# Nanobody substitutions against Golgi SNAP receptor complex member 1

The target was Golgi SNAP receptor complex member 1 from Neoptera, possibly a single domain of this membrane-trafficking protein. The site was a helical surface with both charged and hydrophobic side chains.

Target sequence: MTDVVDLRKQARHLENEIDAKLVAFSKLGINTSARHVNADEIPLLDEEQVFENMASEIETLLSKLLFINERMSELQPNGAAMLHTMQRHKEILKDYKLEFNKIRNNFIARKDREDLLGSVRKEIE

Starting nanobody (VHH): QVQLVETGGGLVQPGGSLRLSCTASGFNFNGFEMTWYRQAPGKQRELVAVIVSSQTNPNYTDSVRGRFTISRDNTKNMVYLQMNSLKPEDTAVYYCNVHYDDSWGQGTQVTVSS

Backbone model:
Amino acid sequence: MTDVVDLRKQARHLENEIDAKLVAFSKLGINTSARHVNADEIPLLDEEQVFENMASEIETLLSKLLFINERMSELQPNGAAMLHTMQRHKEILKDYKLEFNKIRNNFIARKDREDLLGSVRKEIE
Amino acid sequence: QVQLVETGGGLVQPGGSLRLSCTASGFNFNGFEMTWYRQAPGKQRELVAVIVSSQTNPNYTDSVRGRFTISRDNTKNMVYLQMNSLKPEDTAVYYCNVHYDDSWGQGTQVTVSS
């Protein structure tokens, strides 16, 4: 039987992992601008595919954290000190989800602008 | 503003099946994970299932794993919950939600009774 102490350890571990991956995700989103690799050297992975793979990985971690937080809530429905701690964990997860969505939406918006600029360039030519 | 409308609930015998639907609007549906929760009378709302935006690796609470299937149609902004092998313990109001927002629909009642 997993107790609350073990669940809190798992939650903190996931929170730290998500935080580190969100930092990397943010840097990847900035660095995926339209600067091209030389035609003689093809990258192992598409920059867009790398971004989507990291997004999927972070979504999976966020889902795991959600289920751990819900499990902790089930085990501590009436603990006064732990209610404050559970609120803290819920706010952390909410903040990570908001940050993740901001980074992903910025990437999607940048890609849409690049596609639009490509269409405008064709019309001028 | 987020709007969520759940449908498909009803009265069903133990062992039966239902398919719940949720229509979502007011946000970029394709960018967000979607969830199903349920709330039985006198109990806290509990998480049932989650599906990420990529539609891979959905996750379930243990009590429904193997019986319920969450899915989504990103072209129609809909999320579904296929419920098989229903038990009286599944009786609840079922809600869909996006964790980004605290908006809730009215839910859809599922009653499993012999």

All structures were modeled, so every binding effect below is a prediction, not a measurement. Numbering is sequential along each chain rather than by an antibody scheme. Each variant was made from, and compared with, the incumbent, the best design to that point. The first incumbent was the starting nanobody, which had no reliable pose on the target.

## 1. Asn30→Ser

Asn30→Ser, in CDR1, was predicted to be neutral. The shorter polar side chain made no stable contact with the target, and the starting design remained the incumbent.

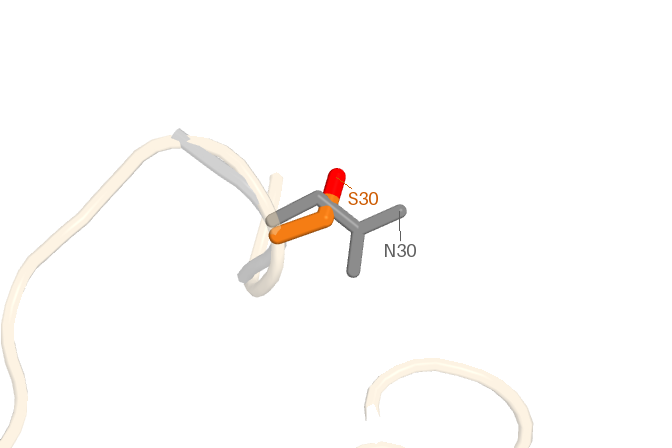
Asn30→Ser, with no target residue close enough to draw; close-ups show old side chains in gray, new ones in orange and target residues in blue. In every panel, a dashed line is a polar contact in that particular model; only those that persist from model to model count as bonds in the text.

## 2. Gly31→Tyr + Asn59→Leu

This pair was predicted to be beneficial and became the incumbent. In the pose that emerged, Tyr31 in CDR1 lay against target Ile108, hydrogen-bonded to target Glu48 and made a backbone hydrogen bond to target Arg104. Leu59 in CDR2 rested on target Ser63, Lys64 and Phe67. Both substitutions added nonpolar surface that plausibly anchored the binder, but their contributions could not be separated.

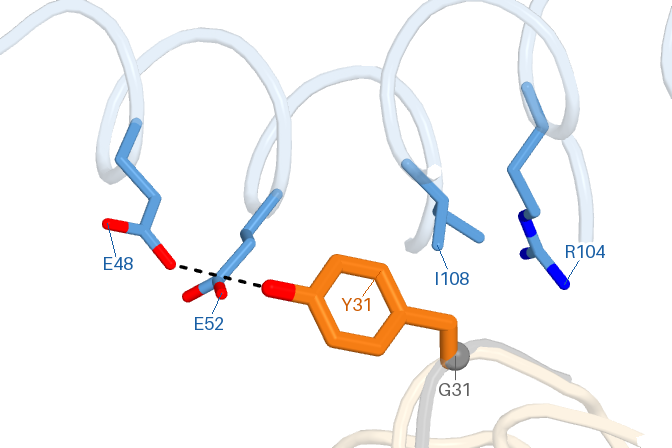
Gly31→Tyr with target Glu48, Glu52, Arg104 and Ile108.

## 3. Tyr31→Pro + Phe32→Tyr

These CDR1 substitutions were expected to hurt and were dropped. Binder Tyr31 and Phe32 had both touched target Ile108 and Arg104, whereas the variant had no reliable pose. Proline removes the aromatic ring and constrains the backbone, which may have disrupted the loop, although the hydroxyl added at position 32 could also have contributed.

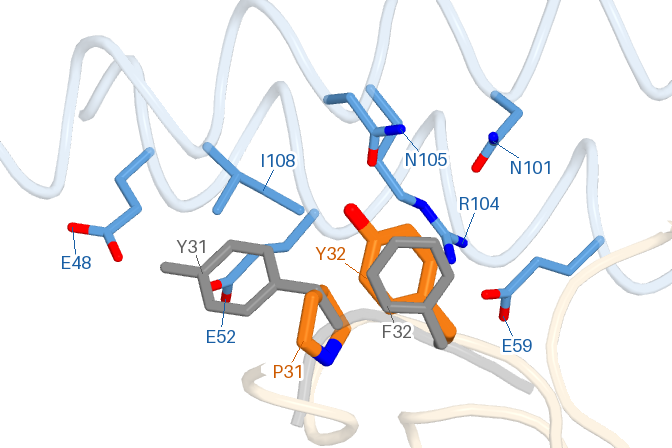
Tyr31→Pro + Phe32→Tyr laid onto the earlier pose, near target Glu48, Arg104 and Ile108.

## 4. Phe32→Asn

Phe32→Asn was predicted to be beneficial and was carried forward. The phenylalanine had lain against target Arg104 and Ile108, while the asparagine only grazed target Lys97. Binder Glu33 also lost a backbone hydrogen bond to target Glu59. These contacts did not explain the gain.

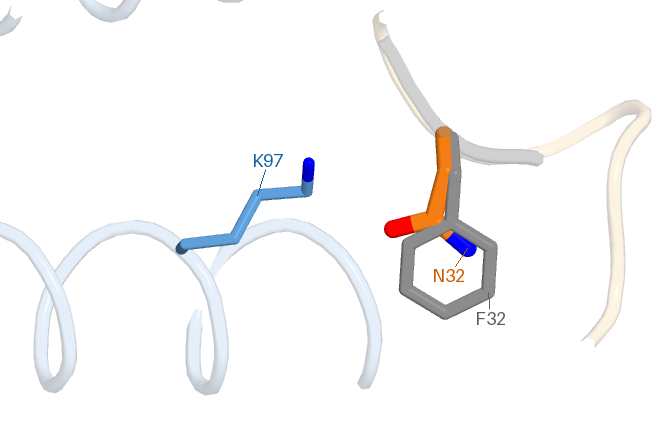
Phe32→Asn with target Lys97.

## 5. Leu59→Asn + Tyr100→Gly

The prediction for this pair was deleterious, and the incumbent stood. Binder Asn59 still touched target Phe67 but lost leucine's contacts with Ser63 and Lys64. In CDR3, Tyr100 had covered target Leu93, Lys94 and Lys97, and glycine made no lasting contact. Lost nonpolar packing at either position could account for the result.

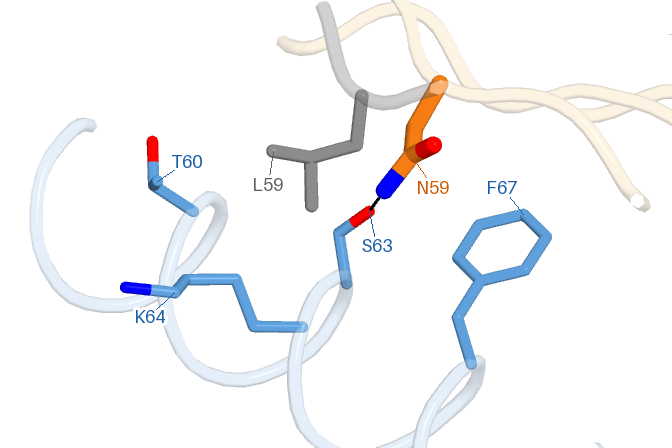
Leu59→Asn with target Thr60, Ser63, Lys64 and Phe67.

## 6. His99→Tyr + Tyr100→Gly

Together, these CDR3 substitutions were predicted to be neutral, and neither was kept. Binder His99 had touched only target Leu66, whereas Tyr99 also reached Leu93 and Lys97, and binder Val50 gained contact with target Ser63. Gly100 again gave up the contacts of Tyr100. The new ring may have compensated by covering part of the same surface.

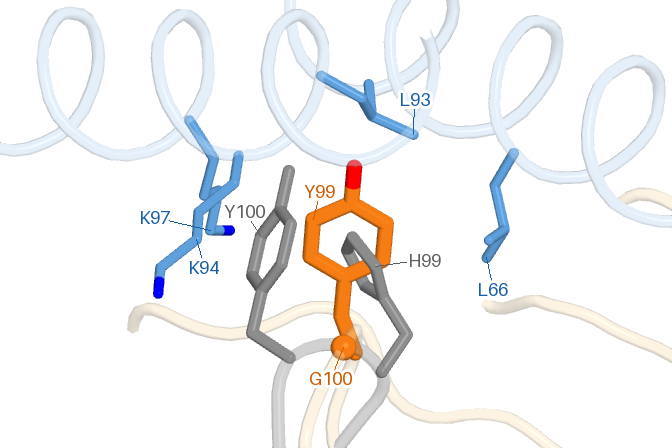
His99→Tyr + Tyr100→Gly with target Leu66, Leu93, Lys94 and Lys97.

## 7. Tyr31→Asn + Val52→Ile

This variant was expected to hurt binding and was discarded. In the incumbent, Tyr31 lay across target Arg104 and Ile108, and Val52 in CDR2 touched target Glu59. The variant could not be placed with confidence. As in variant 3, losing the ring at position 31 coincided with losing the pose, but crowding by the larger isoleucine was also possible.

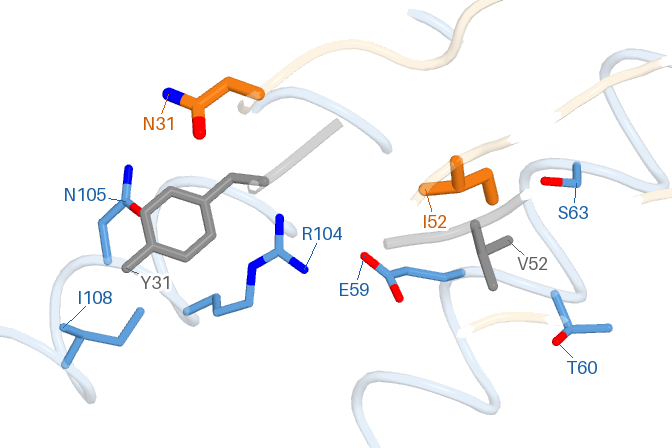
Tyr31→Asn + Val52→Ile with target residues including Glu59, Arg104 and Ile108.

## 8. Gln55→Asn + His99→Tyr

A beneficial effect was predicted for this pair, which became the incumbent. Position 55 in CDR2 made no persistent contact before or after. Binder Tyr99 again extended from target Leu66 to Leu93 and Lys97, now with Tyr100 retained. Binder Glu33 and Val50 gained packing against target Glu59 and Ser63, respectively, while binder Ser54 lost a hydrogen bond to target Ser56. Broader CDR3 coverage was the likelier cause, though it was not isolated.

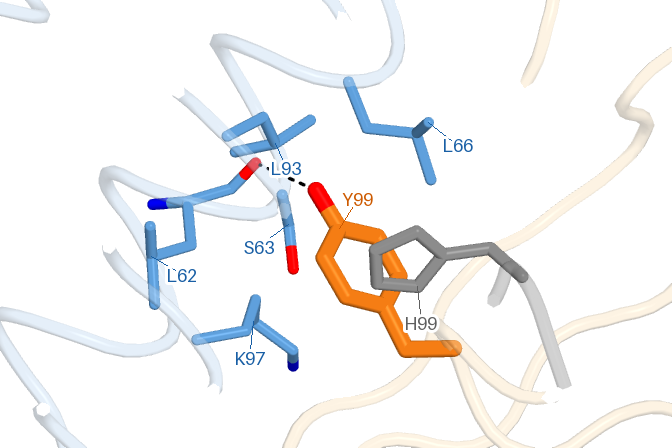
His99→Tyr with target Leu62, Ser63, Leu66, Leu93 and Lys97.

## 9. Val50→His + Tyr100→Asn

The combination was predicted to be strongly deleterious and was not retained. His50 in CDR2 kept valine's contacts with target Ser63 and Phe67 and added a hydrogen bond to Ser63. Binder Asn100 lost the tyrosine's packing against target Leu93, Lys94 and Lys97 and its hydrogen bond to the Leu93 backbone. That loss probably mattered, but burying a larger, polar histidine may also have been costly.

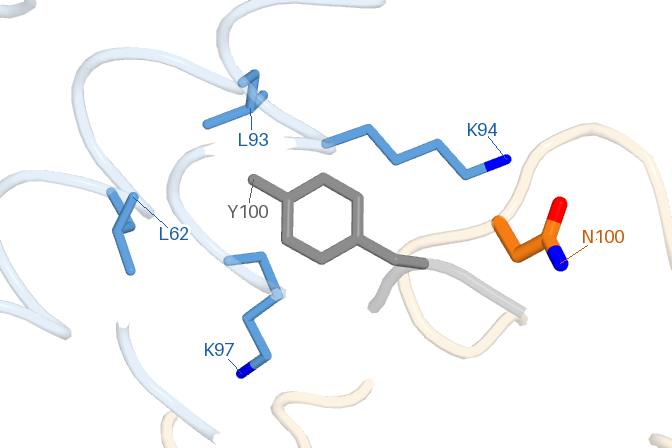
Tyr100→Asn with target Leu62, Leu93, Lys94 and Lys97.

## 10. Glu33→Ile + Tyr99→Leu

These substitutions were expected to help, and both were carried forward. Glu33 in CDR1 had formed a salt bridge with target Lys97 and a hydrogen bond to target Ser63, but sat close to the like-charged target Glu59. Ile33 traded these for packing against target Glu59 and Leu62.

Binder Leu99 kept contact with target Leu66 and Leu93 and made a backbone hydrogen bond to Lys97. Binder Tyr100 gained target Leu66 and Lys90 while losing Lys97 and its bond to the Leu93 backbone. Relief of charge repulsion and a better fit among the target's leucines were both plausible explanations.

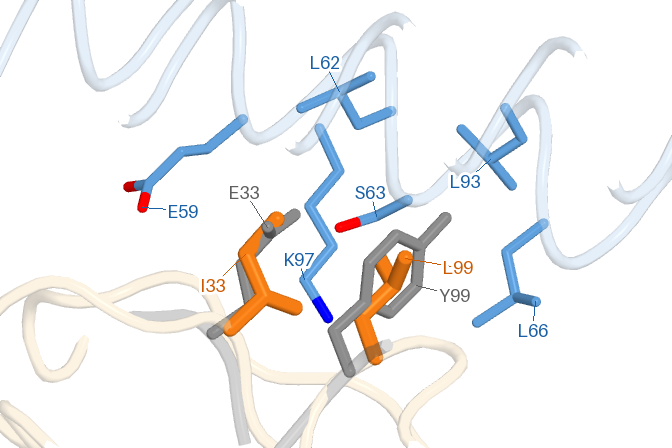
Glu33→Ile + Tyr99→Leu with target Glu59, Leu62, Ser63, Leu66, Leu93 and Lys97.

## 11. Asn57→Asp + Leu99→Tyr

This pair was predicted to be deleterious, leaving the incumbent in place. Asp57 in CDR2 lost asparagine's hydrogen bond to target Ser56 and only brushed Thr60. Binder Tyr99 touched target Leu62, Leu66, Leu93 and Lys97 and hydrogen-bonded to the Leu62 backbone. However, leucine's backbone bond to Lys97 disappeared, and binder Tyr100 lost target Leu66. The larger ring may have crowded its neighbor.

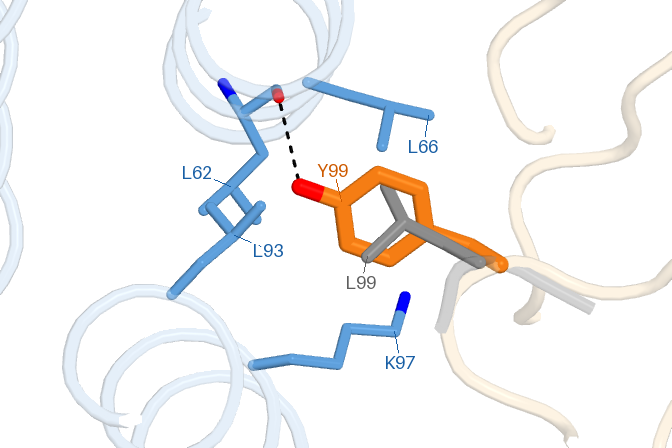
Leu99→Tyr with target Leu62, Leu66, Leu93 and Lys97.

## 12. Asn30→Ser + Asn57→Asp

The predicted effect was neutral, and the pair was not adopted. Binder position 30 stayed clear of the target, while Asp57 again lost the hydrogen bond to target Ser56, making only marginal contact with Ser56 and Thr60. That bond therefore appeared dispensable, which pointed to Leu99→Tyr as the likelier liability in variant 11.

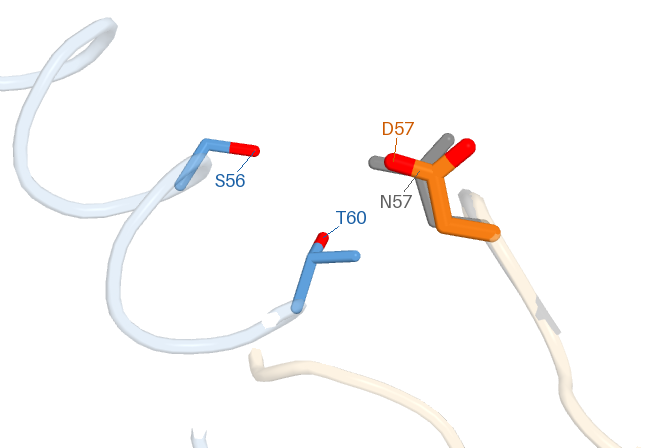
Asn57→Asp with target Ser56 and Thr60.

## 13. Asn30→Ser

On the current incumbent, Asn30→Ser alone was predicted to be neutral and was not kept. Neither side chain engaged the target. It was thus unlikely that this substitution had masked a penalty from Asp57 in variant 12.

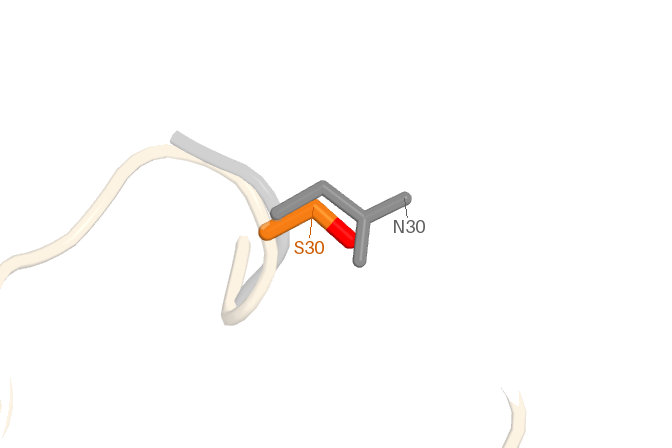
Asn30→Ser, with no target residue near enough to draw.

## 14. Tyr31→Gln + Ser53→Arg

These substitutions were expected to hurt and were set aside. Binder Gln31 kept the interactions with target Arg104 and added a hydrogen bond to it, but lost Ile108. In CDR2, Ser53 had bonded to target Glu59 through both backbone and side chain. Arg53 instead formed salt bridges with target Glu52 and Glu59, but approached the positively charged target Arg104. Binder Leu99 also lost target Leu93. Repulsion and lost packing may have outweighed the salt bridges.

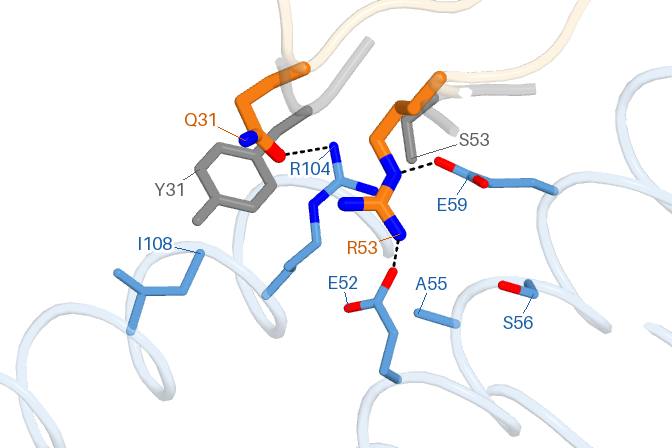
Tyr31→Gln + Ser53→Arg with target residues including Glu52, Glu59, Arg104 and Ile108.

## 15. Ile33→Val + Ser53→Gln

A strongly deleterious effect was predicted, and the incumbent was retained. The shorter binder Val33 still touched target Glu59 but no longer reached Leu62. Binder Gln53 lay against target Glu59 without serine's hydrogen bonds. In CDR3, Leu99 lost target Leu93 and Tyr100 lost target Lys94, suggesting that one or both substitutions had loosened the wider interface.

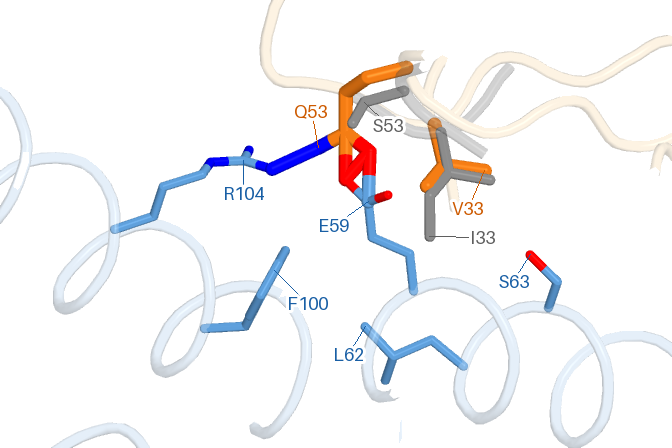
Ile33→Val + Ser53→Gln with target Glu59, Leu62, Ser63, Phe100 and Arg104.

## 16. Asn28→Thr + Asn30→Ser

This CDR1 pair was predicted to be neutral and was not adopted. Neither position held a contact with the target before or after, consistent with both lying outside the interface.

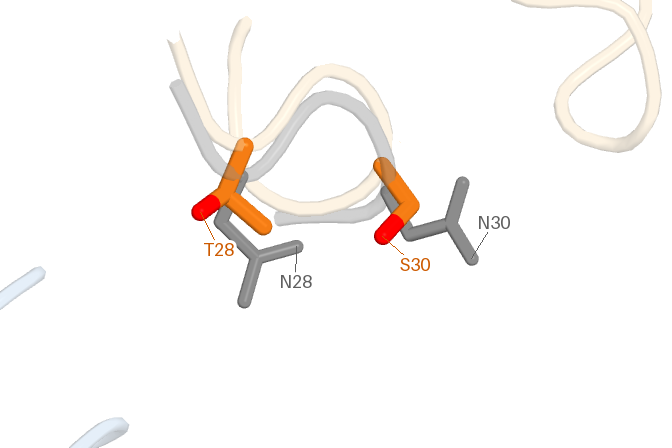
Asn28→Thr + Asn30→Ser, with no target residue close enough to show.

## The final design and what the predictions favored

Variant 10 was the best design overall, with a confidently modeled interface and far better predicted binding than the start. It carried Gly31→Tyr + Phe32→Asn + Glu33→Ile + Gln55→Asn + Asn59→Leu + His99→Leu.

Final sequence: QVQLVETGGGLVQPGGSLRLSCTASGFNFNYNIMTWYRQAPGKQRELVAVIVSSNTNPLYTDSVRGRFTISRDNTKNMVYLQMNSLKPEDTAVYYCNVLYDDSWGQGTQVTVSS

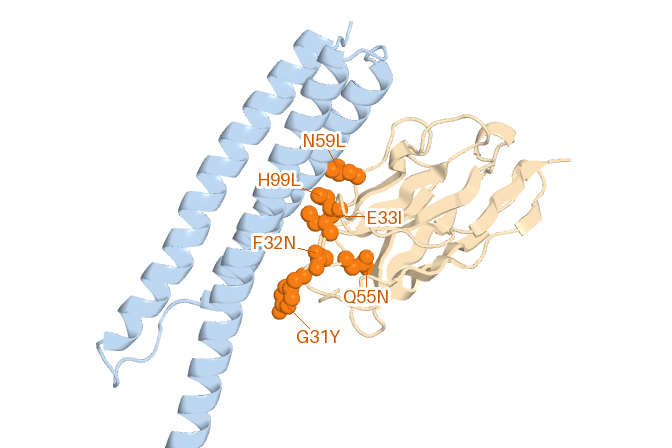
The final complex, with the target in pale blue, the binder in pale orange and side chains that differ from the start as orange spheres.

The predictions favored nonpolar coverage of the target's helices, although most substitutions came in pairs and individual credit remained uncertain. In CDR1, they favored an aromatic Tyr31 against target Arg104 and Ile108, asparagine over phenylalanine at 32, and an uncharged Ile33 long enough to reach target Leu62. In CDR3, they favored aliphatic Leu99 against target Leu66 and Leu93, beside a large Tyr100 spanning target Leu66, Lys90, Leu93 and Lys94.

In CDR2, the preferred design had hydrophobic Val50 and Leu59 over target Ser63 and Phe67, with compact Val52 and a small, hydrogen-bonding Ser53 at target Glu59. Framework Leu47, never varied, covered target Leu66, Phe67 and Glu70. Binder positions 28, 30 and 57 tolerated the conservative substitutions tried.

The predictions argued against shrinking the binder's nonpolar anchors, putting long side chains at 53, or trading packing for extra hydrogen bonds and salt bridges. They also suggested avoiding like charges beside target Glu59 and Arg104.